Redesigning a Nanobody Against a Bifidobacterium FHA Domain-Containing Protein

The target is an FHA domain-containing protein from Bifidobacterium.

Target sequence: MPSTLVLGRKPAPQRLQDMVLTVPDHTGTVSRSHARIEITEDGLWITDLGSTNGTRVIDAEGKENVLRPGRRFEVLGKSRIFLGDVECSIIMSIHGRARL

Starting nanobody, numbered sequentially: QVQLQESGGGLVQAGGSLRLSCAASGHTSSPILIGWFRQAPGKEREFVGAILLIVGLLSYADSVKDRFTISRDNAKNTVYLEMNNLKPEDTAVYYCAAIVTTNADFGDEKGYDYWGQGTQVTVSS

Structure prediction before any mutation:
């Protein structure tokens, strides 16, 4: 079953079953509802929710991806995620062990 | 109902490293999030860092960013806190805590449902 998580400094669910996660933001750059992470059978996805300061994903090879608001981006393997200036990291994939 | 057990605390000189473990057990509710908190003598308990287990999403307090690392071993149901370049001000009792609900706040201890008993970390100058 897919799971959905909304990240922000004071996030609100986008759908009835969304989990929400407040991210500590001492920088002042994280929007209230900043990004959404979706865990599906087909992959792990992140979508910027129209944040003021943007969402960036740096993949395992160091390539920076600036997310387009509202468009799903697939997170493959170990990644660093920036909500504005606040870094969060993903260290595992739901596709199995190869993504670590 | 989740039981948490910290281990790995001890005495270490400034500049040294320690690795704490948080072993989770229990049957009925798998934790969604494991957080680390610490409490120095005479101070309020403060957030150190946390991991959202379903995706391995990590967040840290500014005071420990770049020095502390959280990791996990899914096979052992264990979360680790690796502490490097330790300073005397890192001296505290370290607690792991778990959230099992759908609404979570990394840094708000009031939202954590289950707590370990703590492990002492002492950093000598």
């Amino acid at each position: 079953m897919p799971s959905t998580l909304v990240l922000g400094r004071k996030p609100a669910p986008q759908r009835l079953q969304d989990m929400v996660l407040t991210v500590p933001d001492h920088t002042g750059t994280v929007s209230r509802s900043h990004a959404r992470i979706e865990i599906t059978e087909d992959g792990l996805w992140i979508t910027d929710l129209g944040s003021t300061n943007g969402t960036r994903v740096i993949d395992a090879e160091g390539k920076e991806n600036v997310l387009r608001p509202g468009r799903r981006f697939e997170v493959l393997g170990k990644s660093r995620i920036f909500l504005g200036d606040v870094e969060c990291s993903i260290i595992m994939s739901i596709h199995g062990r190869a993504r670590l | 109902q989740v039981q948490l057990q910290e281990s790995g605390g001890g005495l270490v000189q400034a500049g040294g490293s320690l690795r704490l473990s948080c072993a989770a057990s229990g049957h009925t509710s798998s934790p969604i999030l494991i957080g680390w908190f610490r409490q120095a003598p005479g101070k309020e308990r403060e957030f150190v860092g946390a991991i959202l287990l379903i995706v391995g999403l990590l967040s840290y307090a500014d005071s420990v960013k770049d020095r502390f690392t959280i990791s996990r071993d899914n096979a052992k149901n264990t979360v680790y806190l690796e502490m490097n370049n330790l300073k005397p001000e890192d001296t505290a009792v370290y607690y792991c805590a778990a959230i099992v609900t759908t609404n979570a706040d990394f840094g708000d201890e009031k939202g954590y449902d289950y707590w370990g008993q703590g492990t002492q970390v002492t950093v000598s100058s």

All structures and outcomes here are model predictions, and none has been checked by experiment.

The starting nanobody is the initial template for editing. In mutant V55S+A104G, the affected residues are V55 in CDR2, which rests against target I39 and L44, and A104 in CDR3, whose backbone hydrogen-bonds with target V20 and T22. The mutant is predicted to underperform the template in binding. It has no reliable docked position. Serine may suit the hydrophobic patch poorly, or glycine may loosen the paired backbone.

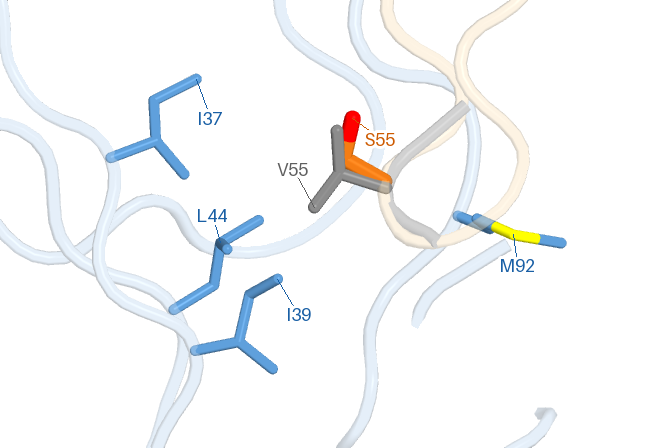
V55S laid onto the template's pose near target I39 and L44, with the old side chain gray, the new one orange and target residues blue. Only one of the repeated predictions is pictured each time, with dashes for its possible hydrogen bonds; the description keeps to bonds found in a majority of the models.

I54V+L58R alters two CDR2 residues: I54 touches target I39, and L58 pairs its backbone with target S89. As a variant of the template, it is a weaker predicted binder. Its placement is uncertain, and this mutant alone cannot tell which edit is responsible.

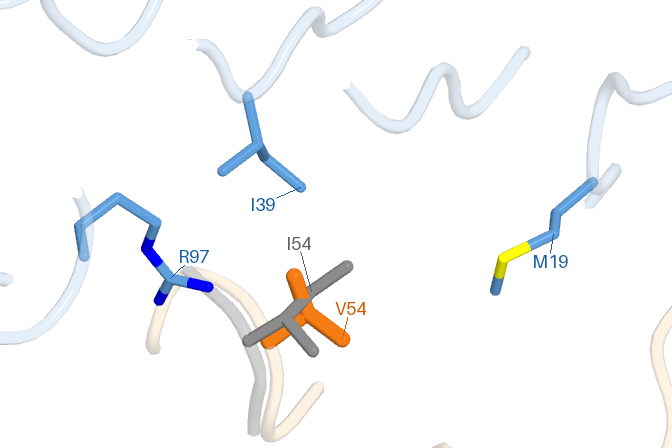
I54V with target M19, I39 and R97.

I54V+D105E combines the same trimming beside target I39 with a longer acid in CDR3, where D105 lies against target T22. All told, the mutant is expected to bind about as well as the template, which stays. Both contacts survive. Valine seems tolerable at position 54, which casts suspicion on L58R in the previous mutant.

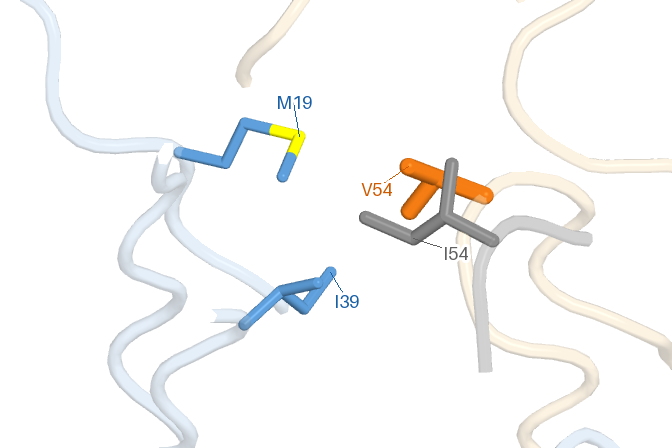
I54V with target M19 and I39.

I32F+V55L+L57F+N103Y enlarges residues in all three CDRs. I32 meets target M19, V55 meets target I39 and L44, L57 meets target L7 and C88, and N103 meets target V20. The edits destabilize the modelled complex. No dependable binding geometry emerges. The added bulk may crowd the interface, although the site of any crowding is unknown.

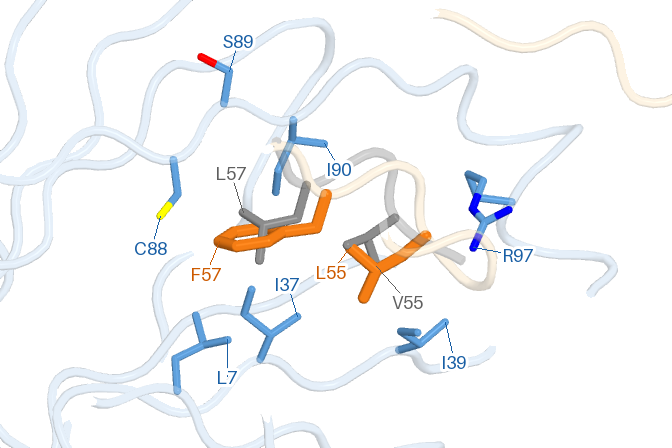
L57F and V55L with target L7, I37, I39, C88 and I90.

G107L adds a branched side chain to a CDR3 glycine that only grazes target P24. This mutant's predicted binding falls below the template's. It cannot be docked with confidence, perhaps because leucine is too large for this part of the loop.

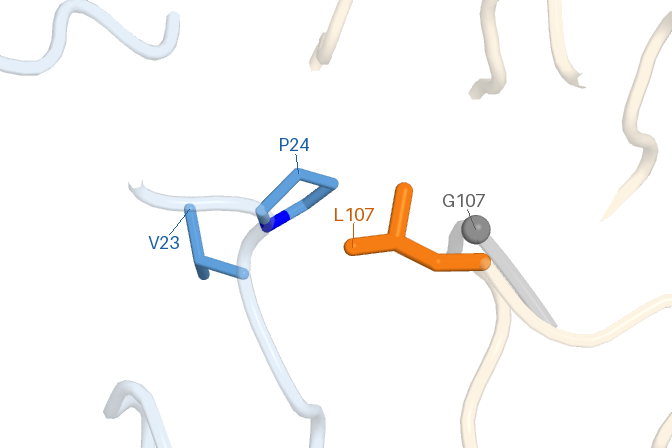
G107L laid onto the template's pose beside target V23 and P24.

D105G removes the acidic side chain that lies against target T22. The result is a stronger predicted binder, and it becomes the template. G105 only brushes target L21 and T22, so the gain plausibly comes from shedding a charge that is costly to hold against this surface.

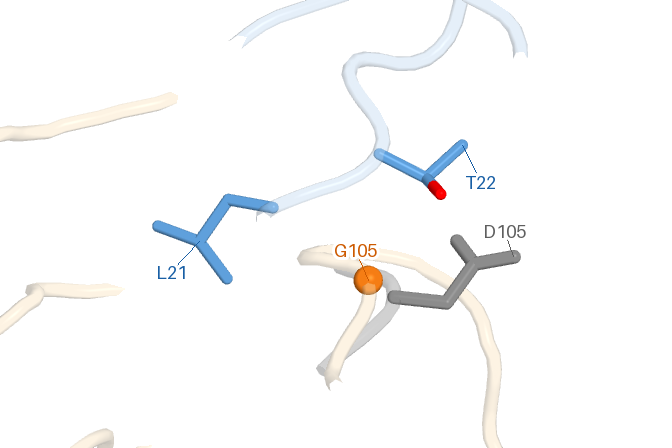
D105G with target L21 and T22.

L33I+L57I+N103H+G105F changes L33 of CDR1, which touches target L21, and L57, now nestled among target L7, I37, C88 and I90. It also replaces N103 beside target V20 and G105 near target T22. All told, the mutant is predicted to bind far more weakly. Its position on the target is unresolved. Altered branching at 57 or a ring at 105 could disturb the fit, but neither is tested alone.

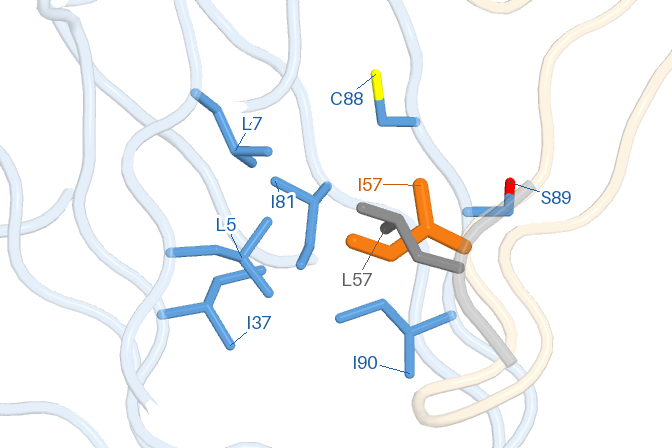
L57I with target L7, I37, C88 and I90.

L57W+T102L puts tryptophan in place of the leucine in that same hydrophobic pocket, and replaces T102 of CDR3, whose backbone bonds to target V20. The pair greatly destabilizes the computed complex. No trustworthy arrangement is found. Tryptophan may overfill the pocket, though T102L could also contribute.

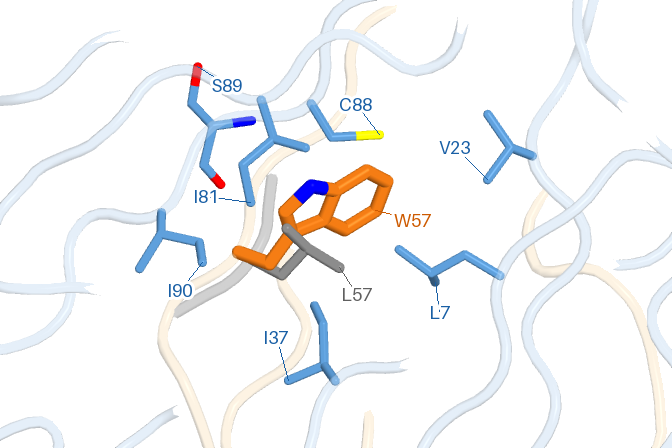
L57W laid onto the template's pose among target L7, I37, C88 and I90.

F106Y adds a hydroxyl to a CDR3 ring that covers target L21, V23 and P24, while its backbone bonds to target T22. Predicted binding roughly parallels that of the template, which is retained. Y106 keeps these contacts except the one with target L21. Elsewhere, L57 loses target L7 and I37, and A104 loses its bond to target V20. The contacts do not explain why these losses cost so little.

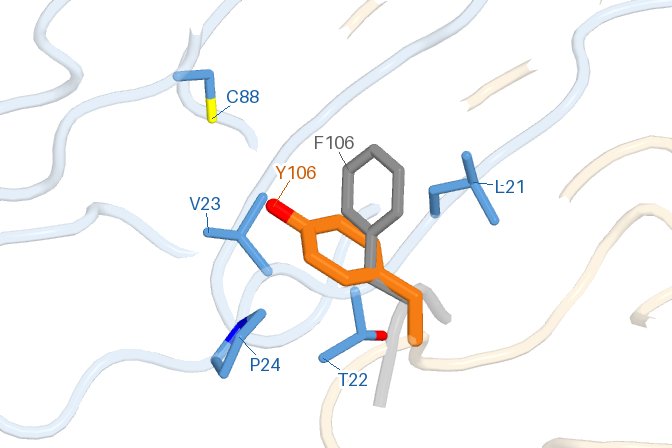
F106Y with target L21, T22, V23 and P24.

G105S gives a small polar side chain to the glycine that skims target L21 and T22. This mutant is a much stronger predicted binder and takes over as the template. S105 still hardly touches either residue, so direct contacts do not account for the gain. Serine may steady the loop between its backbone bonds without restoring aspartate's charge.

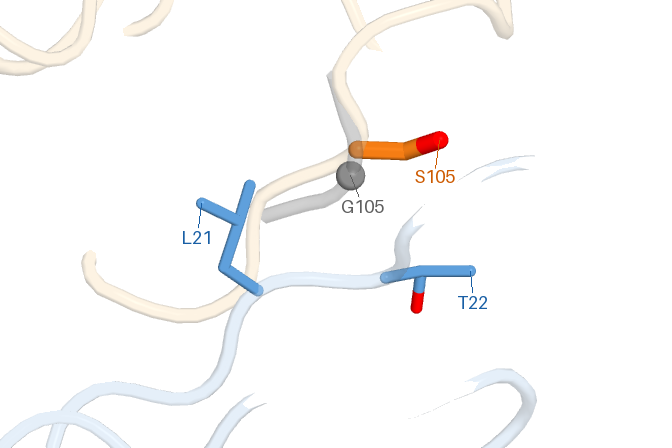
G105S with target L21 and T22.

V55I+L58I edits V55, against target I39 and L44, and L58, which pairs with target S89 and leans on target I91. All told, the mutant is expected to bind more tightly, and both edits are carried forward. I55 now meets target I37, I39 and L100, while I58 keeps leucine's contacts. Isoleucine may fill the patch better at 55 and favor an extended strand at 58, but their shares cannot be separated.

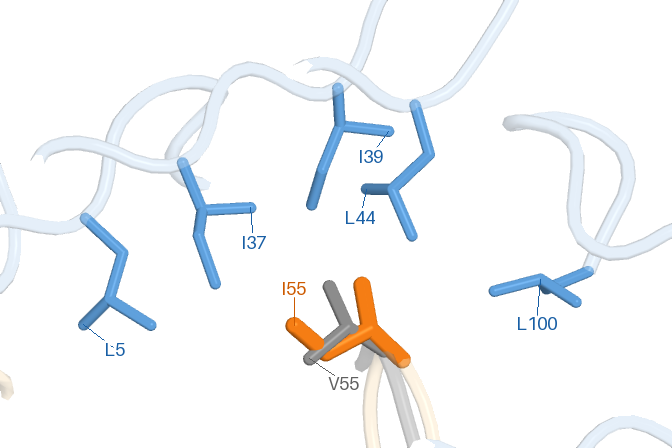
V55I with target I37, I39, L44 and L100.

I58R introduces a long, charged side chain at the residue paired with target S89 and resting on target I91. The edit destabilizes the predicted complex. R58 preserves both contacts and even adds a hydrogen bond to target S89. The likely lesson is that an extra polar bond need not repay the loss of a compact hydrophobic side chain.

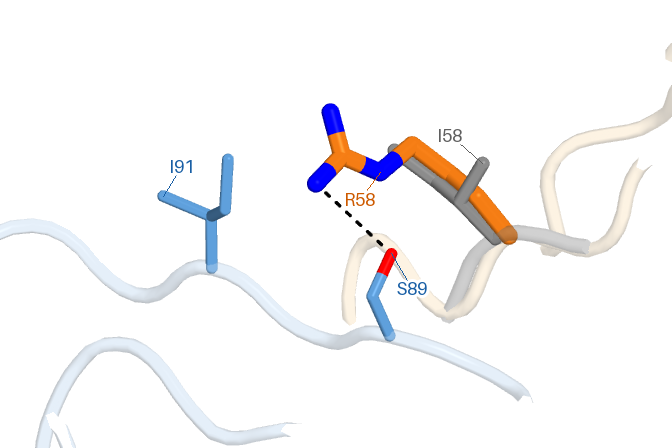
I58R with target S89 and I91.

I58V+S105K shortens that same isoleucine beside target S89 and I91, and replaces the serine lying lightly over target L21 and T22. The mutant underperforms the template in computed binding. V58 holds its contacts and also presses on target S89, while K105 settles against target T22. I55 gains target I90, and L57 trades target L7 for S89. Renewed charge at 105 may be the liability, though valine could share the blame.

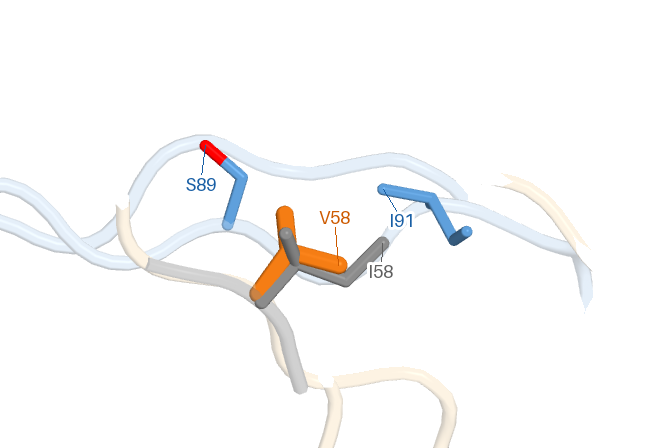
I58V with target S89 and I91.

I54T places a polar side chain where isoleucine touches target I39. The mutant is predicted to be about as effective a binder, so the template stays. T54 leaves target I39 and makes only glancing contact with target R99 and L100. As the valine mutant also suggested, position 54 appears to contribute little.

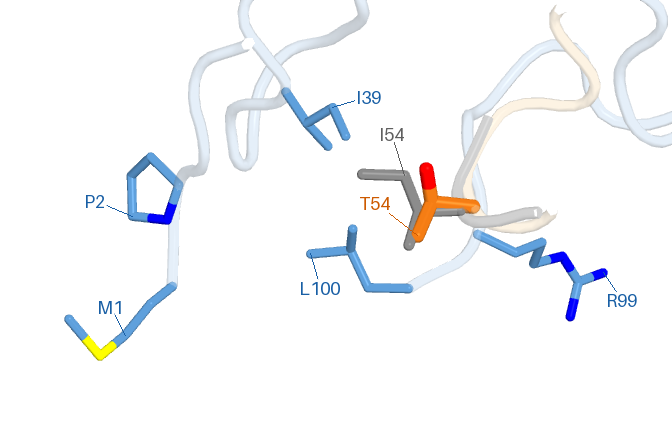
I54T with target I39, R99 and L100.

N103R+S105T changes the CDR3 asparagine against target V20 and the serine at the fringe of target L21 and T22. All told, the mutant binds more strongly in the model and becomes the template. Both residues keep the same partners, leaving the gain unexplained by contacts. Arginine's long stem may cover target V20 better, or threonine may favor an extended backbone.

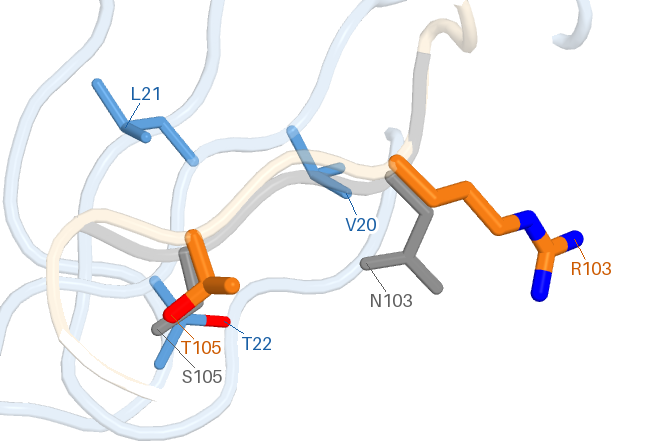
N103R and S105T with target V20, L21 and T22.

I55T+L57H brings polar groups to I55, which sits on target I37 and I39, and L57, which sits on target C88 and I90. Together they severely destabilize the predicted complex. The mutant has no credible docked position. Both side chains would probably give up water without finding good hydrogen-bond partners among these nonpolar neighbors.

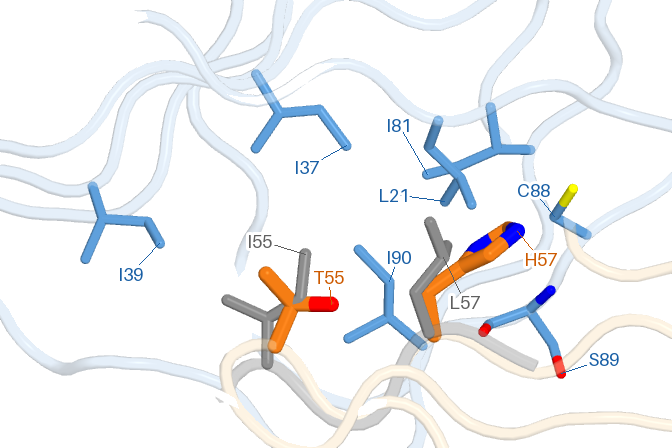
L57H and I55T laid onto the template's pose near target I37, I39, C88 and I90.

G56S+T102R+A104M+G107A enlarges four residues. G56 in CDR2 pairs its backbone with target I91. T102 touches target M19 and bonds to target V20, A104 bonds to target V20 and T22, and G107 grazes target P24. The mutant outperforms the template in predicted binding and replaces it. Their backbone bonds all persist. S56 now also rests on target I91, R102 lies along target Q17 and hydrogen-bonds to its backbone, M104 covers target M19 and L21, and A107 sits against target P24. Added packing around an intact backbone pairing probably helps, though no single edit can be credited.

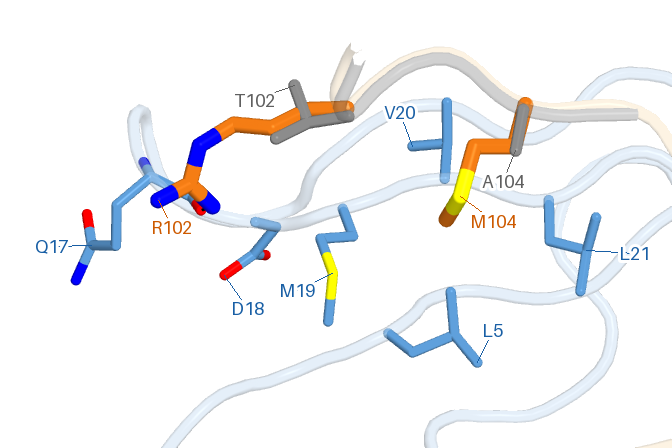
A104M and T102R with target Q17, M19, V20 and L21.

This mutant is the best design overall and is predicted to bind far better than the starting nanobody, with a confidently modelled interface. It carries V55I+G56S+L58I+T102R+N103R+A104M+D105T+G107A.

Final sequence: QVQLQESGGGLVQAGGSLRLSCAASGHTSSPILIGWFRQAPGKEREFVGAILLIISLISYADSVKDRFTISRDNAKNTVYLEMNNLKPEDTAVYYCAAIVTRRMTFADEKGYDYWGQGTQVTVSS

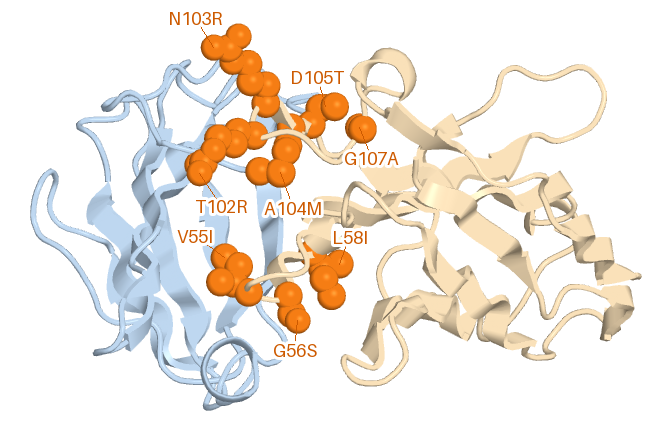
The final complex, with the target pale blue, the nanobody pale orange and side chains that differ from the start as orange spheres.

The predictions favor a binder that pairs its backbone with two target strands: CDR2 positions 56 and 58 with target I91 and S89, and CDR3 positions 102, 104 and 106 with target V20 and T22. Hydrophobic side chains complete the fit, with isoleucine at 55 against target I37, I39 and L44, leucine at 57 against target L7, C88 and I90, isoleucine at 58 over target I91, and an aromatic ring at 106 over target V23 and P24. Position 105 does best with a small, uncharged residue such as serine or threonine, while 54 is permissive. The best model also has long side chains at 102 to 104 along target Q17 to L21, and a salt bridge from framework K65 to target E87, although the like-charged target R80 lies close by.

The predictions disfavor arginine at 58, leucine at 107 and aspartate at 105. Polar residues at 55 and any replacement of L57 also look risky, though that evidence comes only from combined edits.